# Designing a minibinder for a RimJ/RimL family N-acetyltransferase

The target is a protein N-acetyltransferase of the RimJ/RimL family, from Clostridia.

Target sequence: MKKIFESENISYVEVSAELIPDYLTMVNDIEHVDRFIGGAHELYTEAQEAEWVQEQLREKKPVFSMIEKKSGRFIGNVELMNITGSAGELGIAITAAMQEKGYGTEAVKAITAYGMNTLGLNRVCLRTNLDNYRAIHVYEKCGFREFKRTAEHVCMEIFR

Starting minibinder: DRWDIEDDIIRLFRRLMARLEGEDAKRIRRAFRRFQRRIRQGDANIDDLAAFRDYLRRQLEALR

Predicted starting complex, target first:
């Protein structure tokens, strides 16, 4: 795995085919990682995750897999997406087994700093469900401030 | 903007799921899941989002 940057407890590595089993476990855990809409969900397949990996690498997208330094375990993925001008959108997913260990806060700070210091972004924004109070609190601790609220989401941002 | 179109898609999908049953509901859920995968892969631009929103609107209108 190719390390791109790091924070105190986390190595941020290029996405790779060797992590596909971990990606499948995470994205198919619809109770902890994906939002339920309307009931039963079709599971992602190995072929779909392999295609996703190839697309991220081919397009050189700023998406990183998070590896716990002390154990080598997969934590989740973090990314900056929809980059236009000097603004980007933060995305993060943490696999169920690695949740509630402080990794969300650490990762949000690290990817924001990467976006601003390495990619030259002046603004990072994000959107989360209204009832995701834990995530909203994490983002506030990382310096994000709400700028818009819809019937579905809280929209938050941070400026350099 | 992009987020507004995505919110519309979610609202239209919920309205359809509240009214549809059986094979019609399964068809719309599969279409929604396929589109969600395109978004995740970065394969859906703003025109693709608008087209899927319009598809869901047409499905909802057909229920009259």
């Amino acid at each position: 795995m190719k390390k791109i940057f790091e924070s105190e407890n986390i190595s941020y590595v290029e996405v790779s085919a060797e992590l596909i089993p971990d990606y499948l476990t995470m994205v198919n855990d619809i109770e902890h990682v994906d939002r339920f809409i309307g009931g039963a969900h079709e599971l992602y397949t190995e072929a779909q995750e392999a295609e996703w990996v190839q697309e991220q690498l081919r397009e050189k997208k700023p998406v990183f897999s998070m590896i716990e330094k002390k154990s080598g375990r997969f934590i989740g993925n973090v990314e900056l997406m929809n980059i236009t001008g000097s603004a980007g959108e933060l995305g993060i997913a943490i696999t169920a087994a690695m949740q509630e260990k402080g990794y969300g806060t650490e990762a949000v700070k690290a990817i924001t700093a990467y976006g601003m210091n390495t990619l030259g972004l002046n603004r990072v924004c994000l959107r989360t469900n209204l009832d995701n109070y834990r995530a909203i609190h994490v983002y506030e601790k990382c310096g994000f401030r709400e700028f818009k609220r819809t019937a579905e989401h809280v929209c938050m941002e941070i400026f350099r | 903007d992009r987020w507004d179109i995505e919110d519309d898609i979610i609202r239209l999908f919920r309205r359809l799921m509240a009214r549809l049953e059986g094979e019609d509901a399964k068809r719309i859920r599969r279409a929604f899941r396929r589109f969600q995968r395109r978004i995740r892969q970065g394969d859906a631009n703003i025109d693709d989002l608008a087209a899927f929103r319009d598809y869901l609107r047409r499905q909802l209108e057909a229920l009259r």

Every structure and outcome here reflects how a prediction model sees the interface, and none comes from a laboratory measurement.

## Along the first two helices

What happens when the binder takes D4P and E6D in helix 1, with R37V in helix 2? The variant ranks lower than the starting design, which remains the incumbent, the best design so far. Neither settles reliably against the target, so there are no contacts to compare. Proline can disrupt a helix, but its effect cannot be separated from those of the other replacements.

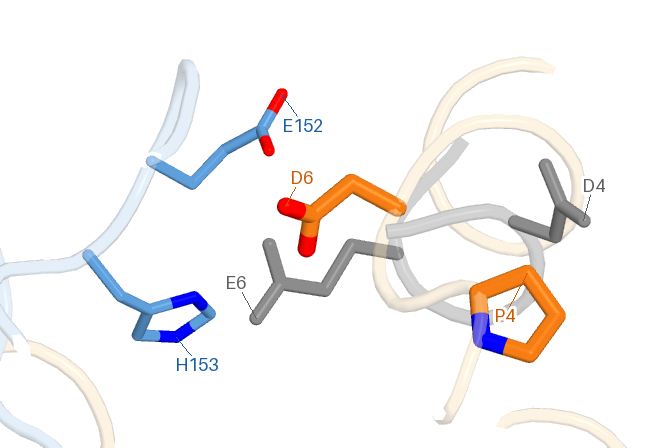
E6D and D4P near target E152 and H153, with the old binder laid onto the new pose, old side chains in gray, new ones in orange and target residues in blue. Throughout, dashed lines are the polar contacts of just the one model drawn; a bond that most other predictions lack is treated as absent in the text.

How do D7Y and M17N in helix 1 fare alongside Q36V in helix 2? Predicted binding is weaker. Asparagine and valine generally suit helices less well than the residues they replace, which may contribute, but the binder's placement is too uncertain to offer an explanation at the interface.

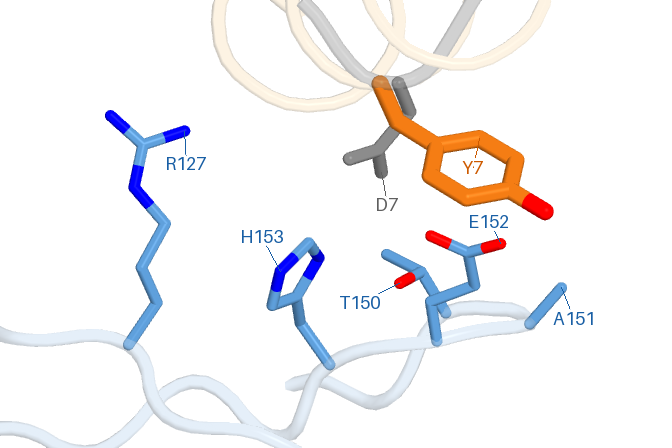
D7Y with target R127, T150, E152 and H153.

What about E6M and R14K in helix 1, plus R33M in helix 2? The ranking stays about the same. Two charged residues become flexible, nonpolar methionines and a third keeps its positive charge, yet no dependable binding position emerges.

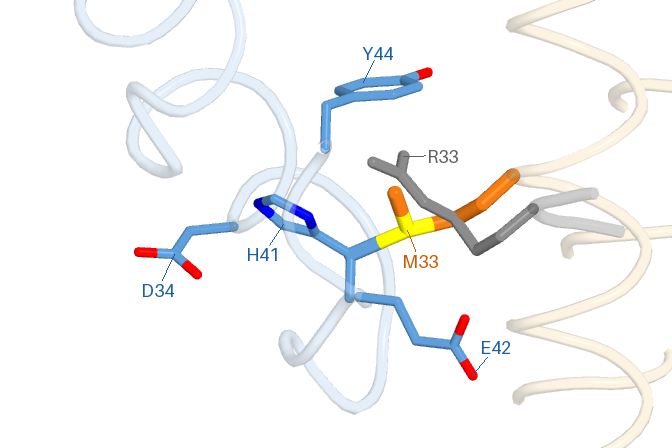
R33M beside target D34, H41, E42 and Y44.

## Helix 3 and the approach to it

Does A62K, near the end of helix 3, make a difference? Predicted binding is essentially unchanged. Alanine and lysine both sit comfortably in helices, and the added positive charge has no identifiable partner on the target.

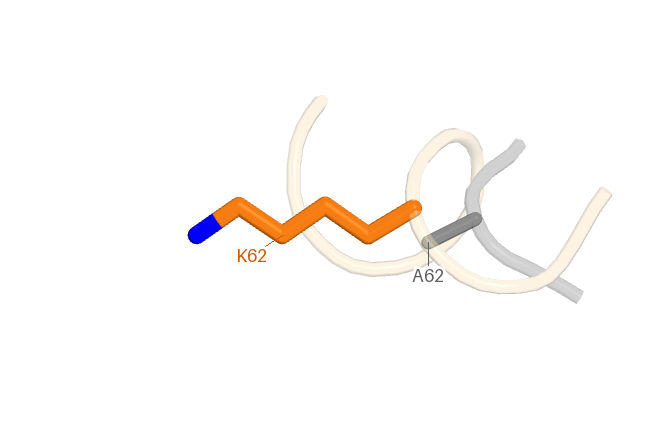
A62K, with no target residue close enough to be drawn.

What comes of R29W and Q41R in helix 2, together with G42D in the following loop? This variant is predicted to bind more weakly. Glycine allows backbone turns that other residues find difficult, so its loss could strain the loop. That is only a guess, given the accompanying replacements and an unresolved interface.

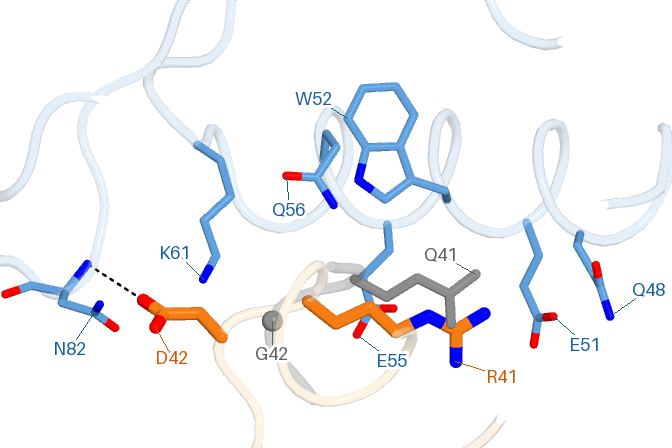
Q41R and G42D near target E51, W52, E55, Q56 and K61.

And D7H in helix 1, combined with F32T and R40L in helix 2? The combination ranks below the incumbent. It removes a negative charge, an aromatic ring and a positive charge at once, and no trustworthy contacts show which loss matters.

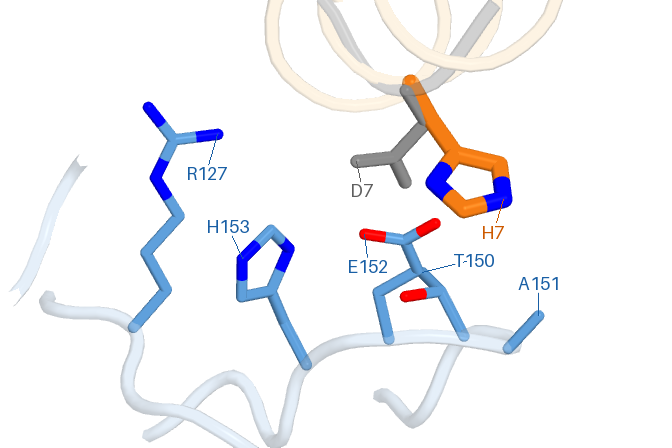
D7H with target R127, T150, E152 and H153.

## The N-terminal region and helix 2

What does W3D do on its own, at the start of helix 1? It weakens predicted binding. A large aromatic side chain gives way to a small, charged one. The tryptophan appears to contribute something, although its partners cannot be read from such uncertain structures.

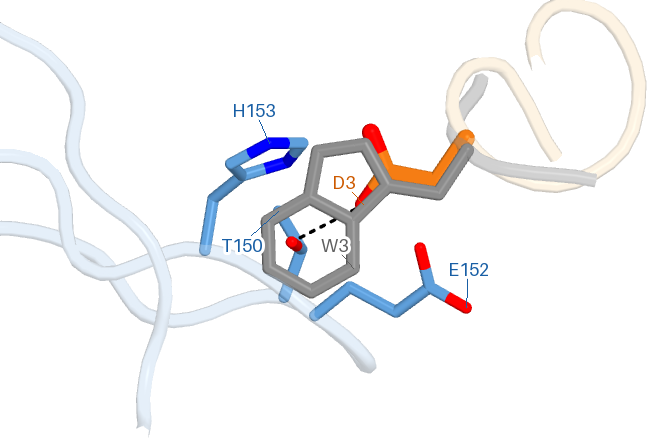
W3D near target T150, E152 and H153, with the old binder laid onto the new pose.

How does the binder respond to R29D, a charge reversal in helix 2? It ranks about level with the incumbent and still lacks a well-defined place on the target. In this background, the sign of the charge at position 29 seems to matter little.

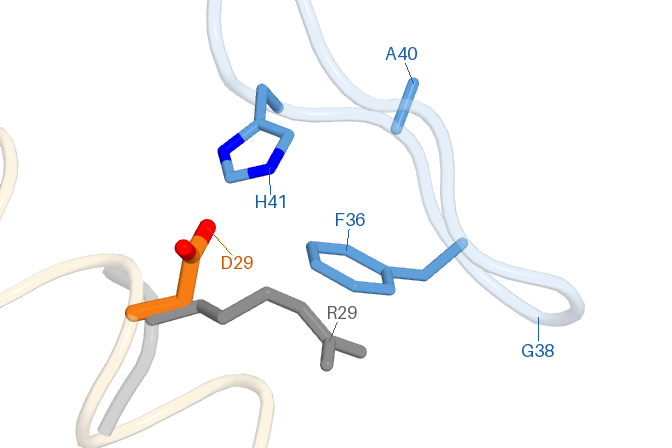
R29D beside target F36, G38, A40 and H41.

Does D1E, in the loop at the binder's very beginning, change anything? Predicted binding hardly moves. The side chain gains a carbon and keeps its negative charge, and the docking remains uncertain.

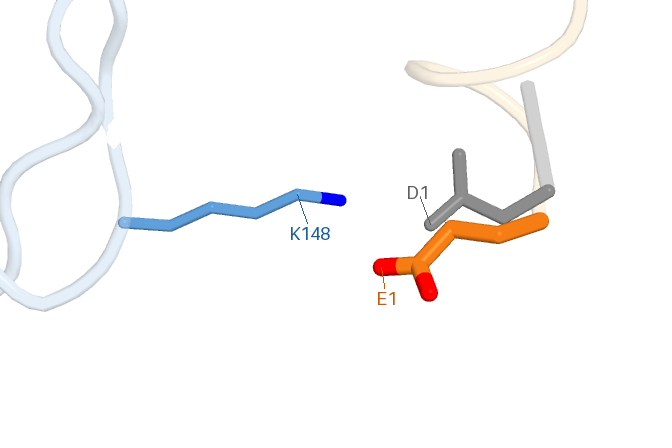
D1E near target K148.

Can tyrosine stand in for tryptophan in helix 1, as W3Y? The variant ranks lower. No contacts can be assigned, but the result suggests that being aromatic is not enough here. The size or shape of tryptophan's double ring may matter.

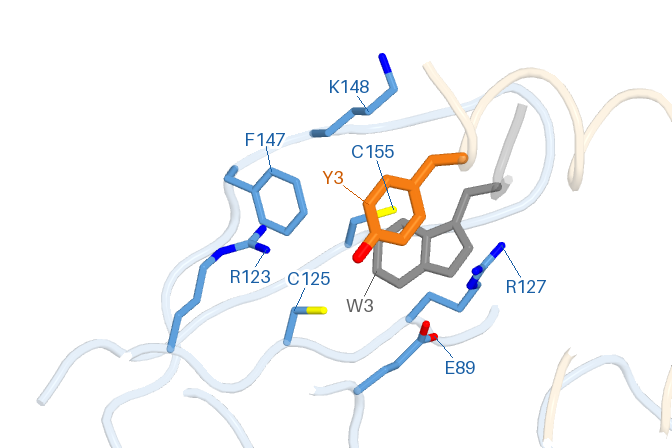
W3Y with target E89, C125, R127, K148 and C155.

What about a small, uncharged residue at the same spot, W3T? This too is predicted to bind more weakly, again without a reliable placement. Aspartate, tyrosine and threonine differ widely, so the simplest inference is that all three suffer from losing the tryptophan.

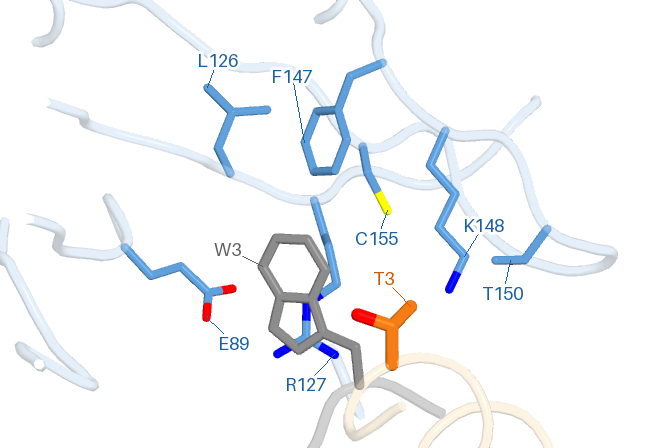
W3T with target E89, L126, R127, F147 and C155.

How does W3Y fare when D7T and R14D join it along helix 1? Predicted binding is weaker than the incumbent's. W3Y already ranks lower alone, and with the interface still undefined, little can be concluded about its companions.

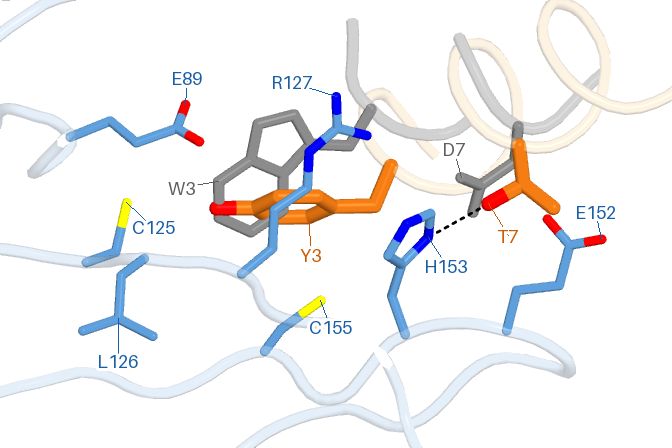
W3Y and D7T near target E89, C125, R127, E152 and H153.

## Polar and aromatic positions on helices 1 and 2

What follows from D1N at the N terminus, R11Q in helix 1 and Q36D in helix 2? The rank is much the same. These replacements rearrange charge while keeping every site polar, and the binder still finds no convincing position.

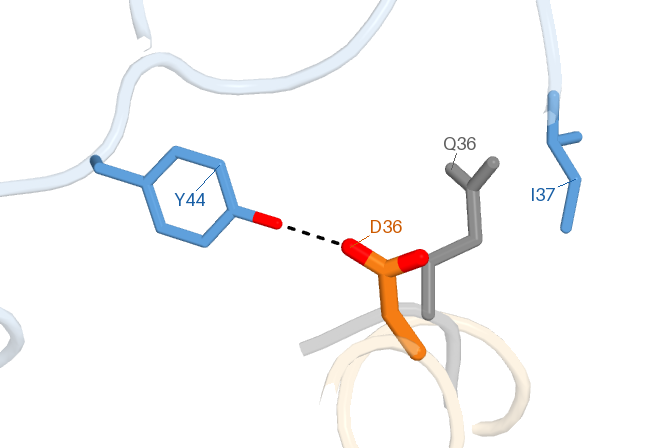
Q36D beside target I37 and Y44.

What does a larger ring in helix 2, F32W, bring? Predicted binding stays roughly where it was. The extra bulk seems tolerated, but there is no evidence that it reaches a useful target surface.

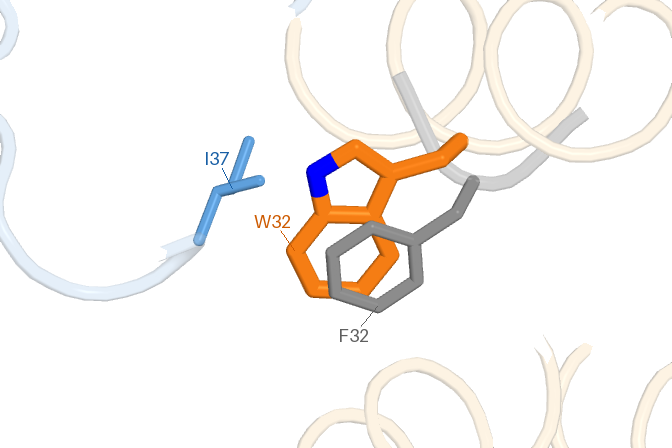
F32W next to target I37.

How do W3D and M17T in helix 1 work with Q41I in helix 2? Together they rank lower. Contacts remain unknown, and losing W3 could account for the outcome by itself, so this is no verdict on position 17 or 41.

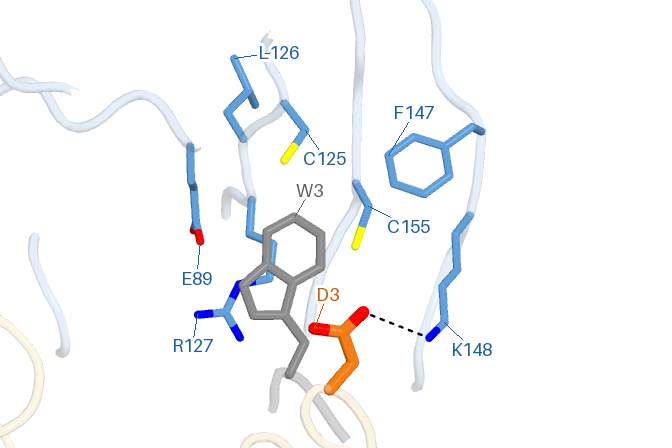
W3D with target E89, C125, R127, F147 and C155.

What if helix 1 trades a ring for a flexible chain, through F13M? There is no appreciable change in predicted binding, and the placement stays doubtful. Methionine may preserve enough nonpolar character to substitute. The starting design is still the incumbent.

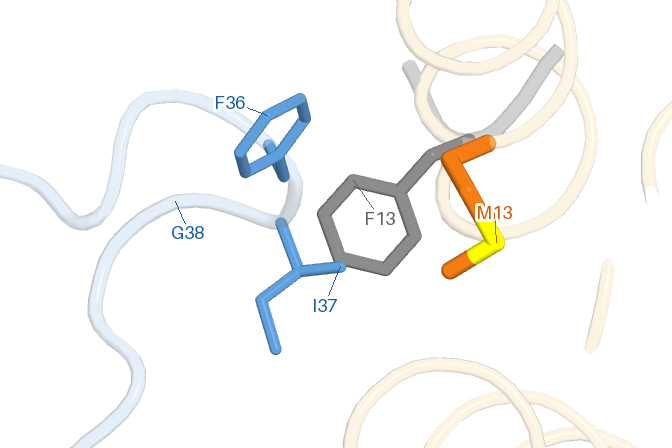
F13M near target F36, I37 and G38.

## Helix 2 and the adjoining loop

What happens with R11Q in helix 1, R37F in helix 2 and D43V in the loop after it? The variant ranks higher and becomes the incumbent, carrying all three replacements forward.

The old residues had no dependable contacts, but the binder now has a defined position. Its F37 nestles against target Y44, Q48, E51 and W52. Binder V43 rests on target E55, and binder Q11 touches target E152.

Phenylalanine plausibly suits this patch because it can cover both aromatic surfaces and the carbon portions of polar side chains. Valine also removes a negative charge that could repel target E55. Still, none of the three can claim the gain alone. R11Q appeared earlier in a combination that changed little, and R37V in one that ranked lower.

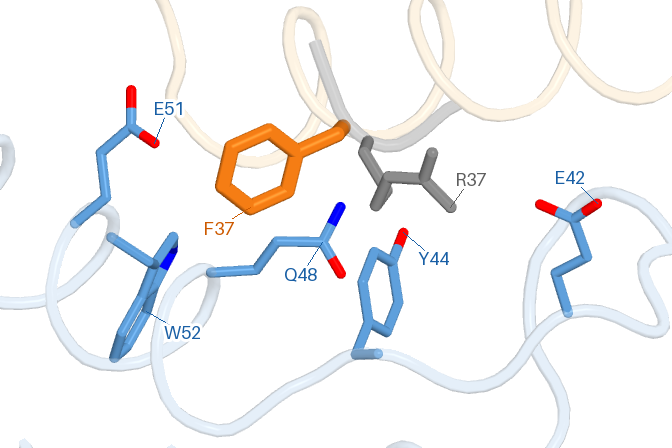
R37F with target E42, Y44, Q48, E51 and W52.

What does shortening a helix 2 side chain through R33S do to this new incumbent? Predicted binding is far stronger, and the serine is kept.

Binder R33 made a hydrogen bond to the backbone of target E42 and lay against target E42 and Y44. S33 retains only the contact with E42. Elsewhere, binder E6 loses a packing contact with target R127.

These losses do not explain such a large gain. One possibility is that a long side chain crowds this spot, while serine lets helix 2 settle more comfortably. That would fit the lack of improvement with the similarly long methionine of R33M, although that replacement came with others and in a different background.

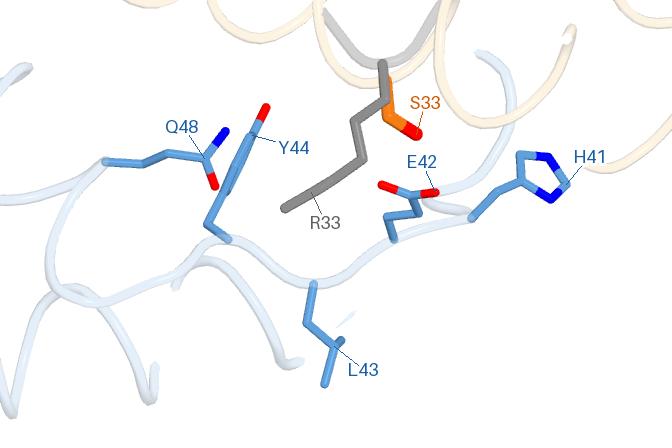
R33S with target H41, E42, L43, Y44 and Q48.

How does Q41L, at the end of helix 2, compare with the incumbent? It is predicted to bind more tightly and is carried forward.

Binder Q41 hydrogen-bonded to target E51 and pressed against E51, W52 and E55, while its backbone formed hydrogen bonds to target Q56 and K61. L41 keeps the same packing partners and the backbone bond to Q56, but gives up the bonds to E51 and K61.

A likely reading is that leucine, nonpolar and well suited to a helix, covers target W52 and the neighboring glutamate stems well enough to outweigh the lost bonds. Q41R and Q41I appeared only in lower-ranking combinations in the starting background, so neither tests that idea cleanly.

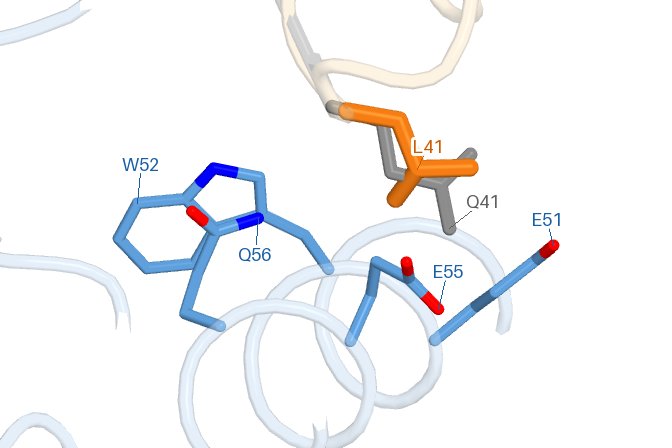
Q41L with target E51, W52, E55 and Q56.

## The whole interface

The best design overall carries R11Q, R33S, R37F, Q41L and D43V. It ranks far higher than the start and has a confidently predicted interface.

Final minibinder: DRWDIEDDIIQLFRRLMARLEGEDAKRIRRAFSRFQFRIRLGVANIDDLAAFRDYLRRQLEALR

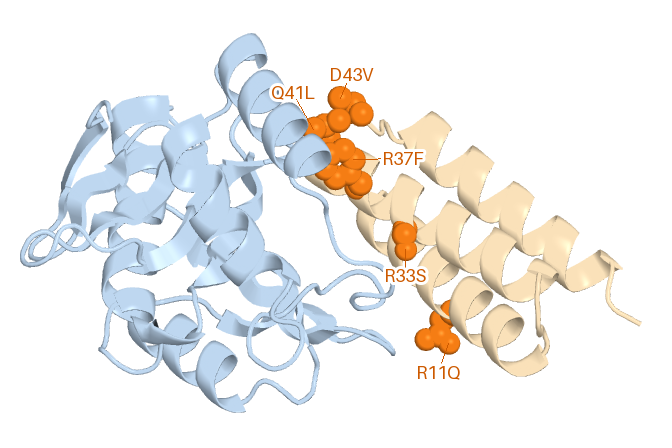
The final complex, with the target in pale blue, the binder in pale orange and side chains that differ from the start as orange spheres.

On helix 1, the predictions favor tryptophan at binder position 3. In the final model it lies against target E89, C125, L126, R127 and C155 and hydrogen-bonds to E89. That combination of a broad ring and a hydrogen bond donor may explain why aspartate, tyrosine and threonine all fall short.

Complementary charges surround it. Binder D4 forms a salt bridge with target K148, binder E6 and D7 with target R127, and binder R14 with target E152. Binder D7 also hydrogen-bonds to target T150 and H153, as does binder Q11 to target E152. These pairings support keeping charged and polar side chains here, though none was tested alone.

In the middle, binder I10, F13 and F32 provide nonpolar cover for the target loop containing I37, G38 and H41, and binder Q36 hydrogen-bonds to that loop's backbone. The predictions favor a small side chain at binder position 33, facing target E42, where serine gives the largest single gain.

Toward the end of helix 2, the modelled preference is for nonpolar packing around target Y44, W52 and E55. Leucine at binder position 41 is supported on its own, while F37 and V43 are supported as a group with Q11. Binder R40 adds packing on target Y44 and W52 and a salt bridge to E49.

The predictions argue against replacing binder W3, restoring arginine at position 33, or keeping a polar residue merely for its hydrogen bond where a smaller or more nonpolar one may fit better.